The target is the nucleoside-triphosphatase DSO09_01270 from Candidatus Verstraetearchaeota, possibly a single domain of it, and the starting design is a helical minibinder of 73 residues.

Target sequence: MKNMKKAFITGRPGIGKSTVLKEVVNVLKNKGWKIGGIICPEIRRNGIRIGFNIIDILSNTSGILASIDSYNGPRIGRYYVNINNIEKIAIPAIKKSLEEAHLTVIDEIGPMELLSEKFYNLIKEILSIDKPILCVIHKSLVKEFSLKFPNIPIFEVTEGNRSFISNKILDYLLR

Starting design: DREEEEAEEAEFTEALKKLKAGELTEEEFLELFASLSLLRARVFFYSFTEGLDDESYEFYIDFWQKFSAAREQ

Predicted complex (target, then binder):
């Protein structure tokens, strides 16, 4: 089934955005959809978040997005961001997914990823093509993205809708 | 370069604190940082809001959305 729809998922940190995304993705996988793109899971040491990875969903290739350890790169909060890994892992993963998968997932587009101009330019480019794309976006980007992409709905995860918002996203994507 | 960026970040974060405290208006904040790039402002904002309690986070996110929308014009 070809579906040209795009959607944004957003919400405050810790509200369960990645869980909602996984719920949507699991239903689509059970319907035979091939899922590609990137996820950026936390790296923890003794229960303390020390950074984030970038993982190519299709290949499982991975690298550090950001960490508290010193790298030669810009700093956001206590994290040093690895722009090279954004550009050599995330960008190719997204491009490959657009060629090979039924749905491209990007979890998350946030201030760290947007330190790469190449990544930001890719995001703007791919949101205009006729391919199904589901992005988790950092809440600080909601106004900017709603102005730039007014025809892409934004689904905000809240405590009040957490139990049913994945069904709303699926209803949208599948109709 | 870093010393200048750290000074800009300190000014930005101090102004954010004044905003929540009611010691600076939203309009005054916009004027103070009119020349600061949106990218740099986003970096400073994200760094500042990391680890804030829920109430403070909601306040600053609401303001940021107004700030970023104003800068898109």
């Amino acid at each position: 089934m070809k579906n040209m729809k795009k959607a944004f998922i957003t919400g405050r940190p810790g509200i369960g955005k990645s869980t909602v995304l996984k719920e949507v993705v699991n239903v689509l996988k059970n319907k035979g959809w091939k899922i590609g793109g990137i996820i950026c899971p936390e790296i923890r040491r003794n229960g303390i978040r020390i950074g984030f990875n970038i993982i190519d969903i299709l290949s499982n290739t991975s690298g550090i997005l950001a960490s508290i350890d010193s790298y030669n790169g810009p700093r956001i909060g206590r994290y040093y961001v690895n722009i090279n890994n954004i550009e050599k892992i995330a960008i190719p993963a997204i491009k490959k997914s657009l060629e090979e998968a039924h749905l491209t997932v990007i979890d998350e587009i946030g201030p760290m990823e947007l330190l790469s101009e190449k990544f930001y330019n890719l995001i703007k480019e791919i949101l205009s093509i006729d391919k199904p794309i589901l992005c988790v976006i950092h809440k600080s980007l909601v106004k900017e993205f709603s102005l730039k992409f007014p025809n892409i709905p934004i689904f905000e995860v809240t405590e009040g809708n957490r139990s049913f918002i994945s069904n709303k996203i699926l209803d949208y994507l599948l109709r | 370069d870093r010393e200048e960026e750290e000074a800009e970040e300190a000014e930005f974060t101090e102004a954010l604190k004044k905003l929540k405290a009611g010691e600076l208006t939203e309009e005054e904040f916009l004027e103070l940082f009119a020349s600061l790039s949106l990218l740099r402002a986003r970096v400073f904002f994200y760094s500042f809001t990391e680890g804030l309690d829920d109430e403070s986070y909601e306040f600053y996110i609401d303001f940021w959305q107004k700030f970023s929308a104003a800068r898109e014009q």

Nothing here is measured in a lab: the structures and the effect of every replacement are computed predictions.

The binder rests mainly on its third and fourth helices. From helix 3, L39, R42, V43 and Y46 cover a largely nonpolar patch formed by the target's I76, P111, L115 and L141. From helix 4, Y57 lies against the target's R12 and P13, while I61, W64 and Q65 follow the target helix that carries K139, S140 and K143.

Salt bridges surround these contacts. The binder's E9, E50, D54, E58 and E72 pair with the target's R75, R49, R12, K139 and K148 respectively, and the binder's R42 pairs with the target's E144. Each mutant is built on the incumbent, the best design so far, and compared with it.

## Mutant 1: position 58

Computed against the incumbent, E to D at position 58 comes out flat for binding. On helix 4, the shorter acid trades a salt bridge with the target's K139 for one with its R12. Elsewhere, the binder's E50 and E72 stop resting on the target's Y79 and E144. With basic partners in reach of either acid, the exchange seems to be an even one. The incumbent stays.

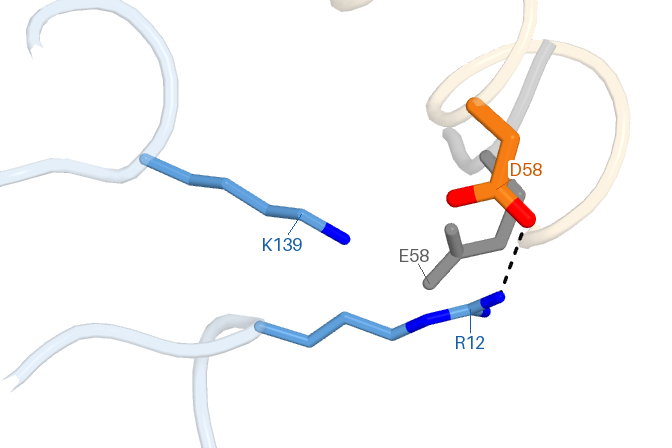
E to D at position 58, with the old side chain in gray, the new one in orange and the target's R12 and K139 in blue. Dashes in these pictures mark polar contacts in a single prediction; some don't hold up in repeat predictions, and the text doesn't count them.

## Mutant 2: position 2

Applied to the incumbent, R to S at position 2 is predicted to be binding-neutral. The arginine, at the start of helix 1, only grazes the target's G73, and serine makes no lasting contact. The binder's E50 again slips off the target's Y79. So peripheral a side chain probably has little to lose, and R2 remains.

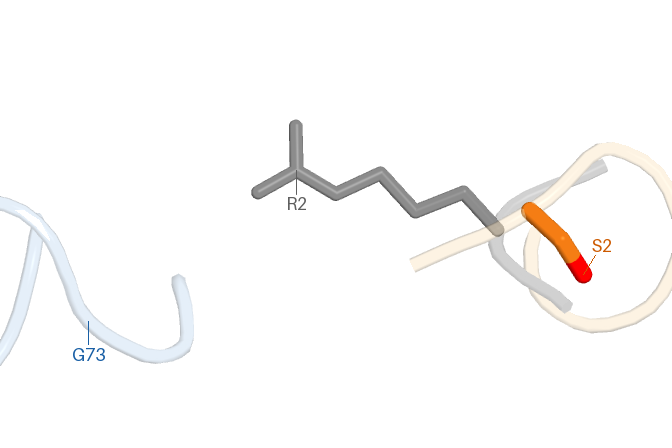
R to S at position 2, with the target's G73.

## Mutant 3: position 68

In this model, S to V at position 68 appears to leave the binder better at binding the target. The serine on helix 4 only brushes the target's S140, K143 and E144, whereas valine settles against K143 and E144. Charged residues have hydrocarbon stems, and a small nonpolar group plausibly fills the space beside them better than a hydroxyl does.

The binder's Y46 also gains contact with the target's M112, while its E50 and E72 come away from the target's Y79 and E144. V68 is carried forward.

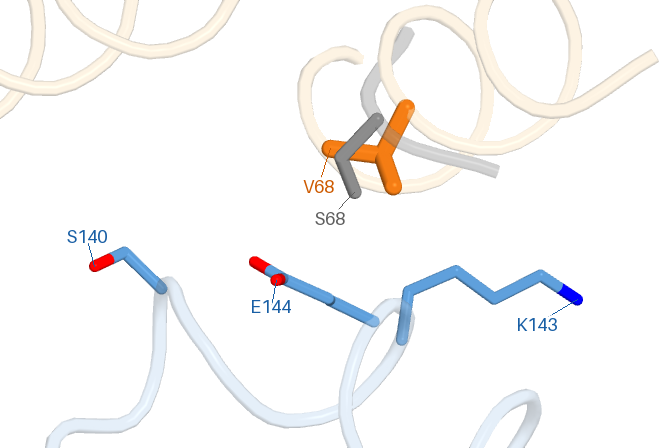
S to V at position 68, with the target's S140, K143 and E144.

## Mutant 4: position 48

F to A at position 48 probably improves binding, going by the prediction. Neither residue at this helix 3 position keeps any contact with the target, so direct contacts do not explain the gain. The binder's nearby E50 does return to the target's Y79, and removing the ring may let the end of the helix settle differently. A48 joins the incumbent.

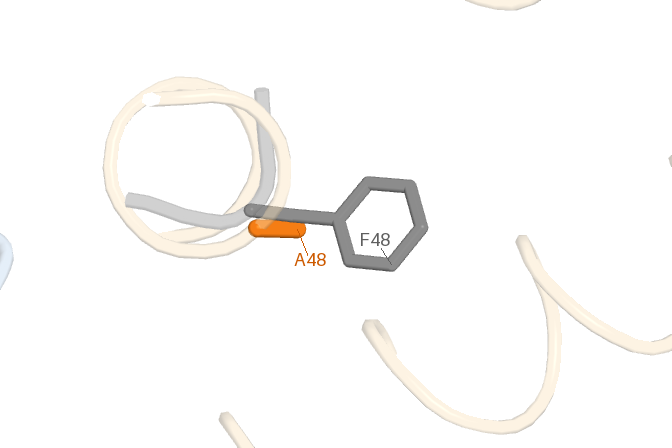
F to A at position 48, with no target residue close enough to be drawn.

## Mutant 5: position 39

For L to K at position 39, the computed outcome against the incumbent is positive for binding. By now this helix 3 leucine only skims the target's L114 and L115. Lysine reaches the target's E117 and forms a salt bridge. A long side chain with a charged tip likely suits this spot, where the nonpolar patch borders an acid. K39 is kept.

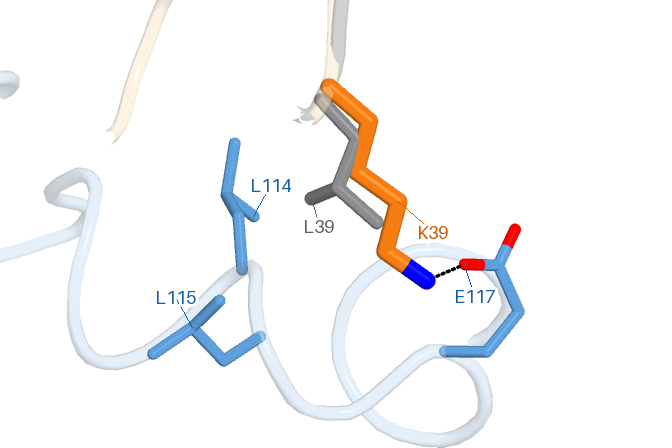
L to K at position 39, with the target's L114, L115 and E117.

## Mutant 6: position 69

Applied to the incumbent, A to E at position 69 is binding-neutral in the model. Both residues lean on the target's K143 from helix 4. An acid beside a lysine might be expected to form a salt bridge, but none appears, and the longer side chain finds no new partner. A69 stays.

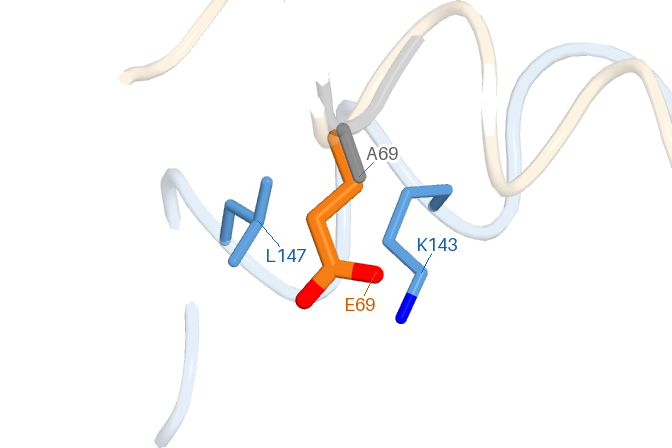
A to E at position 69, with the target's K143 and L147.

## Mutant 7: position 54

In this model, D to Q at position 54 appears to leave the binder no better or worse at binding the target. The aspartate, early in helix 4, rests on the target's R12 and forms a salt bridge with it, but also sits near the like-charged target residue E159.

Glutamine stays against R12 while giving up both the attraction and the repulsion, which may roughly cancel. The bridge from the binder's E58 to the target's K139 also disappears. The incumbent keeps D54.

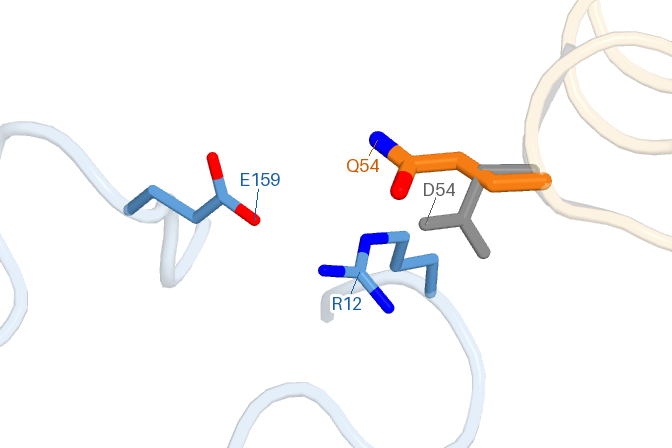
D to Q at position 54, with the target's R12 and E159.

## Mutant 8: position 50

E to K at position 50 is predicted to impair binding severely. From the loop between helices 3 and 4, the glutamate makes a salt bridge with the target's R49 and a hydrogen bond to its Y79. With lysine, the model cannot place the binder reliably, so there are no new contacts to read. A positive charge facing the target's R49 and R78 is a likely cause. The mutant is dropped.

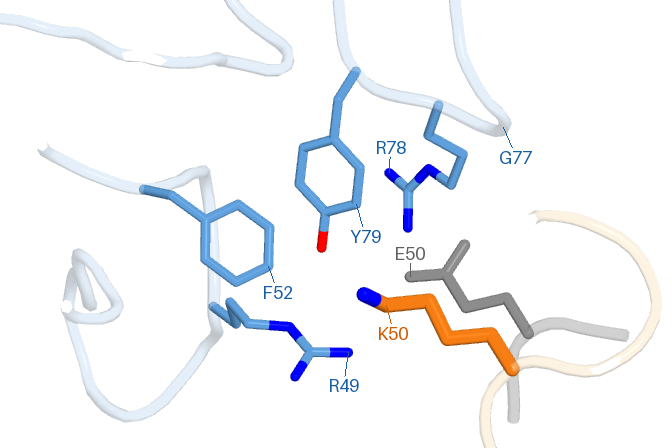
E to K at position 50, with the target's R49, F52, G77, R78 and Y79.

## Mutant 9: position 43

Computed against the incumbent, V to L at position 43 is strongly negative for binding. The helix 3 valine sits against the target's I76. Leucine keeps that contact and adds the target's L115, and the binder's R42 gains contact with the target's P111.

These added contacts do not account for the loss. One possibility is that the space fits valine closely and a longer side chain disturbs the seating of the helix. V43 stays.

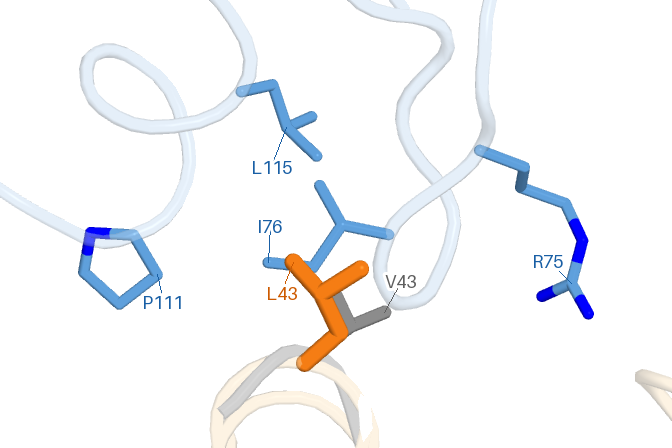
V to L at position 43, with the target's R75, I76, P111 and L115.

## Mutant 10: position 69

Applied to the incumbent, A to Y at position 69 is predicted to be neutral for binding. Tyrosine lies against the target's K143, just as alanine does. Since a methyl group, an acid and an aromatic ring fare alike, this helix 4 position probably has room to spare and little to gain from filling it. The incumbent is unchanged.

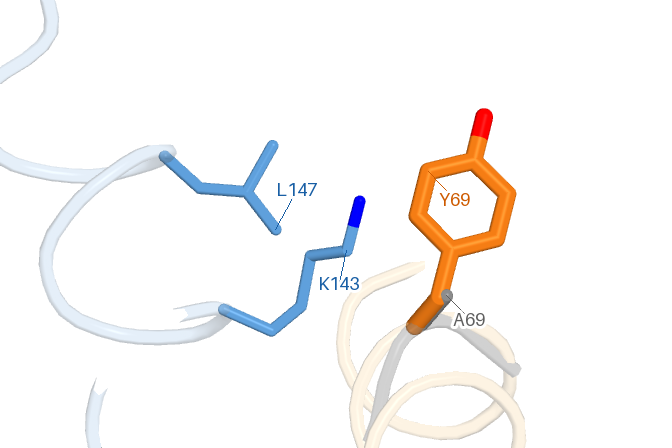
A to Y at position 69, with the target's K143 and L147.

## Mutant 11: position 42

In this model, R to E at position 42 appears to leave the binder far worse at binding the target. The arginine on helix 3 forms a salt bridge with the target's E144. Glutamate rests on the target's P111 but brings a negative charge close to E144. Turning an attraction into a repulsion beside the nonpolar patch is the likely cost, and R42 is retained.

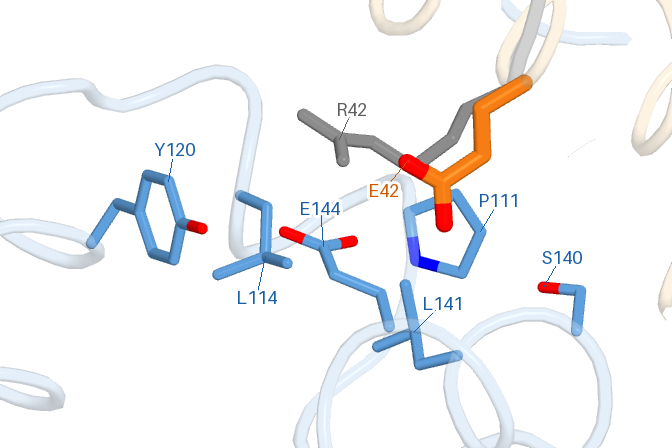
R to E at position 42, with the target's P111, L114, Y120, S140, L141 and E144.

## Mutant 12: positions 2, 38, 50 and 69

Together, R to M at position 2, L to I at position 38, E to L at position 50 and A to K at position 69 are predicted to impair binding severely. In the incumbent, R2 on helix 1 grazes the target's G73 and Y80, and L38 on helix 3 grazes its E144. The loop residue E50 bonds with the target's R49 and Y79, and A69 on helix 4 leans on its K143.

The mutant has no reliable placement on the target. Leucine at 50 is a suspect, since it can make neither polar interaction, and lysine at 69 could repel the target's K143. No replacement is isolated, so the blame cannot be assigned. None is kept.

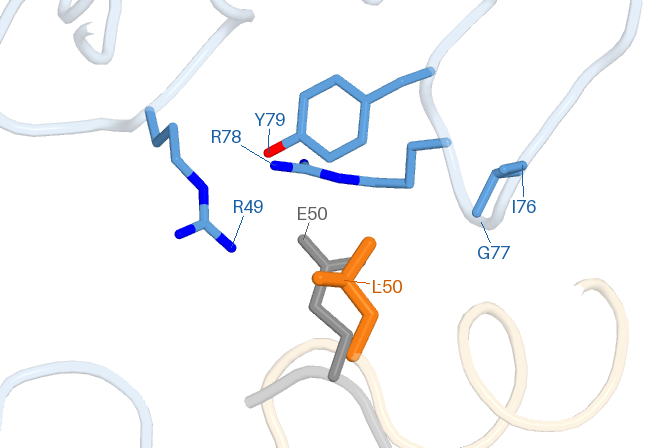
E to L at position 50, with the target's R49, I76, G77, R78 and Y79.

## Mutant 13: position 54

For D to F at position 54, the computed outcome against the incumbent is negative for binding. Phenylalanine still lies on the target's R12, without the salt bridge or the repulsion from the target's E159. Glutamine sheds the same interactions at no evident cost, so the missing charge is not a sufficient explanation. More likely, a bulky nonpolar ring suits this charged part of the target poorly. D54 stays.

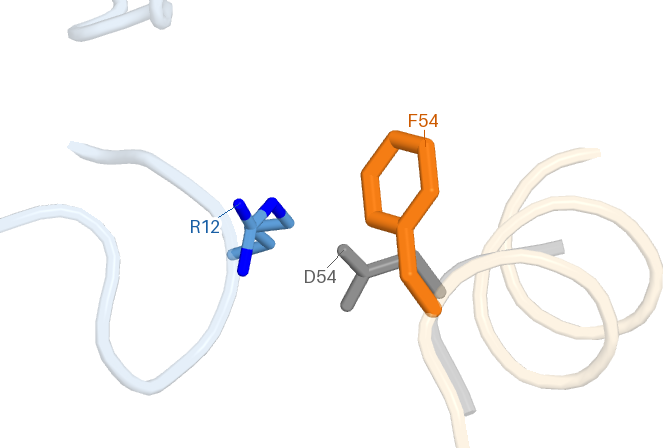
D to F at position 54, with the target's R12.

## Mutant 14: position 72

Applied to the incumbent, E to V at position 72 is binding-neutral by prediction. At the end of helix 4, the glutamate rests on the target's L147 and sits near the like-charged E144. Valine removes that repulsion and keeps the L147 contact, but reaches nothing new. Relieving the repulsion is apparently not enough, and the replacement is set aside.

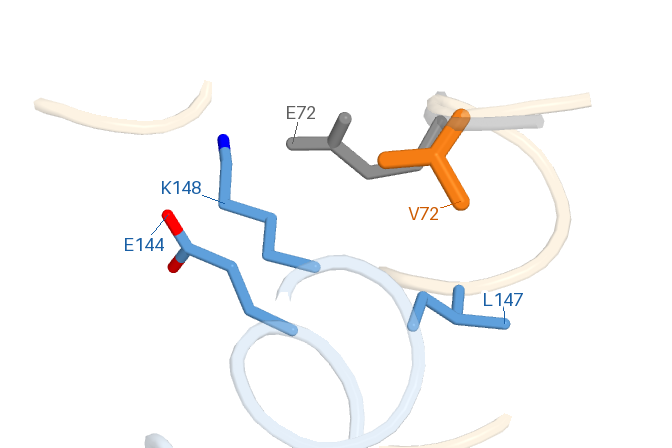
E to V at position 72, with the target's E144, L147 and K148.

## Mutant 15: positions 45, 47, 58 and 72

In this model, combining F to I at position 45, S to A at position 47, E to D at position 58 and E to L at position 72 appears to leave the binder better at binding the target. On helix 3, contacts loosen: I45 only brushes the target's S140, where phenylalanine rested, and A47 gives up serine's hydrogen bond to the backbone of the target's G77.

On helix 4, D58 again switches its salt bridge from the target's K139 to R12. L72 removes the repulsion with the target's E144 and lies against both E144 and L147. That broader contact is a plausible contributor, and D58 alone was neutral in an earlier design, but no single replacement can be credited. All four are carried forward.

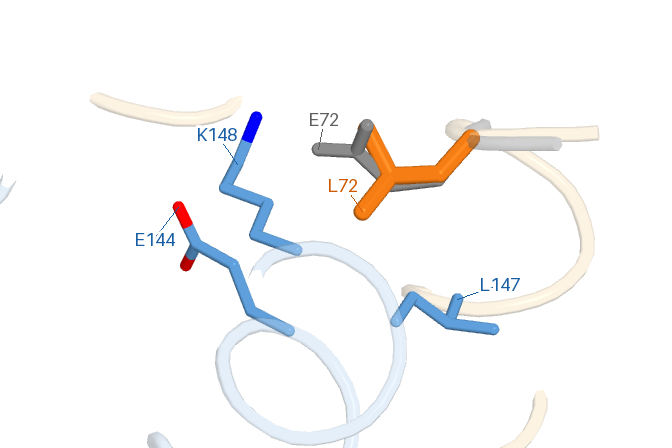
E to L at position 72, with the target's E144, L147 and K148.

## Mutant 16: position 68

V to W at position 68 probably impairs binding, according to the model. Tryptophan keeps valine's contacts with the target's K143 and E144 and extends to L147, but contacts shift across the interface. The binder's R42 moves from the target's L114 to P111 and L141, and its D58 gains a bridge to the target's K139. Its A69 leaves the target's K143, and its E6 loses a bridge to the target's R75.

With valine ahead of both serine and tryptophan, the site seems to want modest nonpolar bulk, and the large ring may nudge the binder out of position. V68 stays.

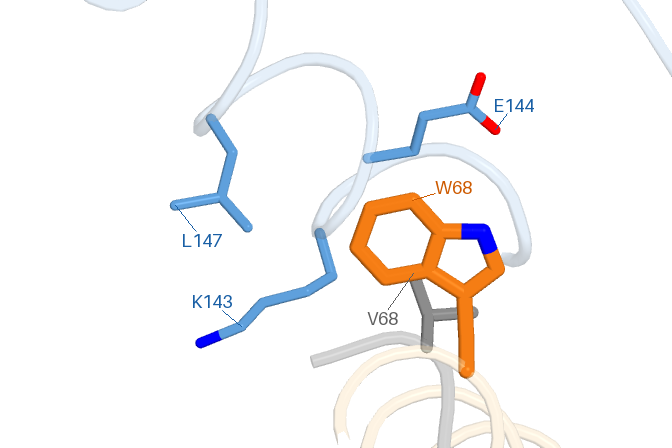
V to W at position 68, with the target's K143, E144 and L147.

## Mutant 17: position 50

Computed against the incumbent, E to Q at position 50 is flat for binding. In this incumbent, the loop glutamate lies against the target's R78 and forms a salt bridge with it. Glutamine loses both interactions and only brushes the target's R49. The negative charge therefore looks dispensable here, which suggests that lysine's earlier penalty comes more from adding a positive charge than from losing a bridge. E50 remains.

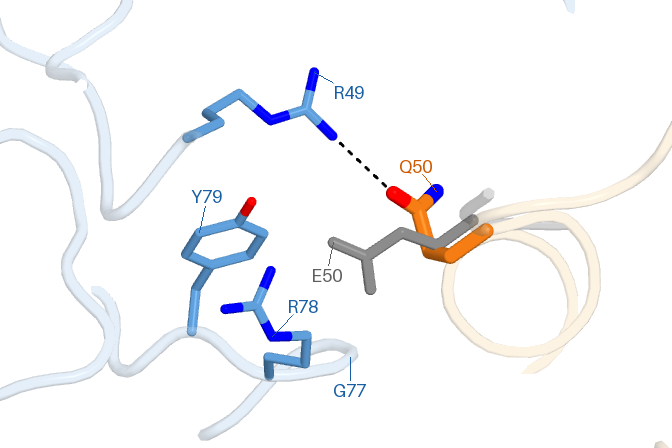
E to Q at position 50, with the target's R49, G77, R78 and Y79.

## Mutant 18: position 52

Applied to the incumbent, L to V at position 52 is predicted to be binding-neutral. Neither residue has a lasting contact with the target from this spot in the loop, and the smaller nonpolar side chain presumably changes little within the binder. L52 stays.

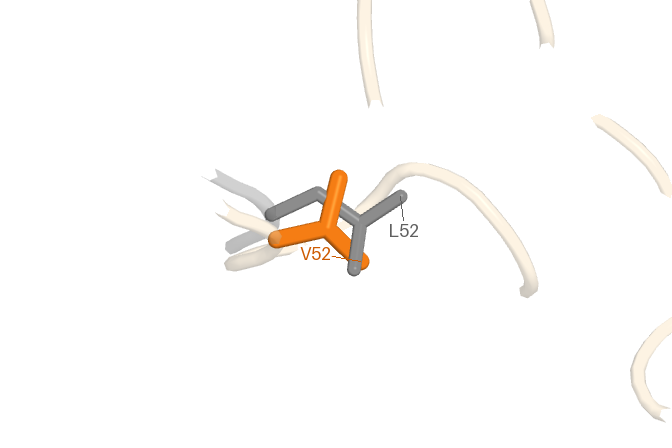
L to V at position 52, with no target residue close enough to be drawn.

## The final design

The best design overall is mutant 15. It carries K39, I45, A47, A48, D58, V68 and L72, and is predicted to bind far better than the start, with a confidently modelled interface.

Final sequence: DREEEEAEEAEFTEALKKLKAGELTEEEFLELFASLSLKRARVFIYAATEGLDDESYDFYIDFWQKFVAARLQ

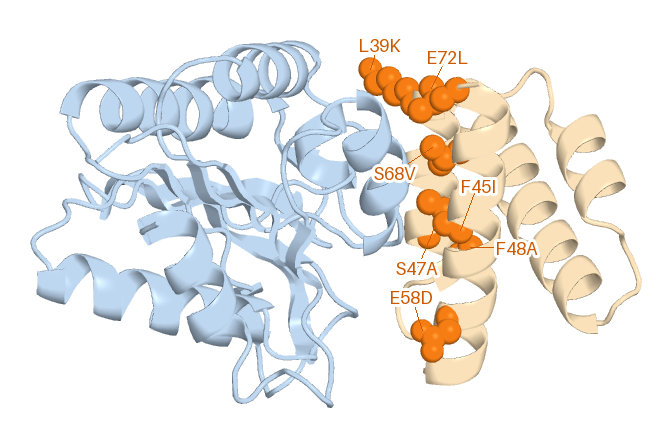
The whole final complex, with the target in pale blue, the binder in pale orange and the side chains that differ from the start as orange spheres.

## What this target wants

On helix 3, the predictions favor a compact valine at 43 against the target's I76 and a basic side chain at 42 facing its E144. Lysine at 39 is preferred to leucine, although in the final model it rests on the target's L115 without the earlier bridge to E117. Alanine at 48 is favored for reasons that seem indirect.

On helix 4, they favor a small nonpolar residue at 68 against the target's K143 and E144. Leucine at 72 extends that contact to the target's L147, though its own contribution is not isolated. The binder's Y46, Y57, I61, W64 and Q65 hold the interface from start to finish, covering the target's nonpolar patch, R12, P13 and the K139 helix, but their side chains remain untested.

Facing the target's arginines, the predictions favor an acid or a neutral amide at binder positions 50 and 54, and accept either acid at 58. They disfavor lysine at 50, glutamate at 42 and leucine at 43 most strongly, followed by bulky aromatics at 54 and 68. Extra contacts alone do not bring better predicted binding: size and charge have to fit the spot.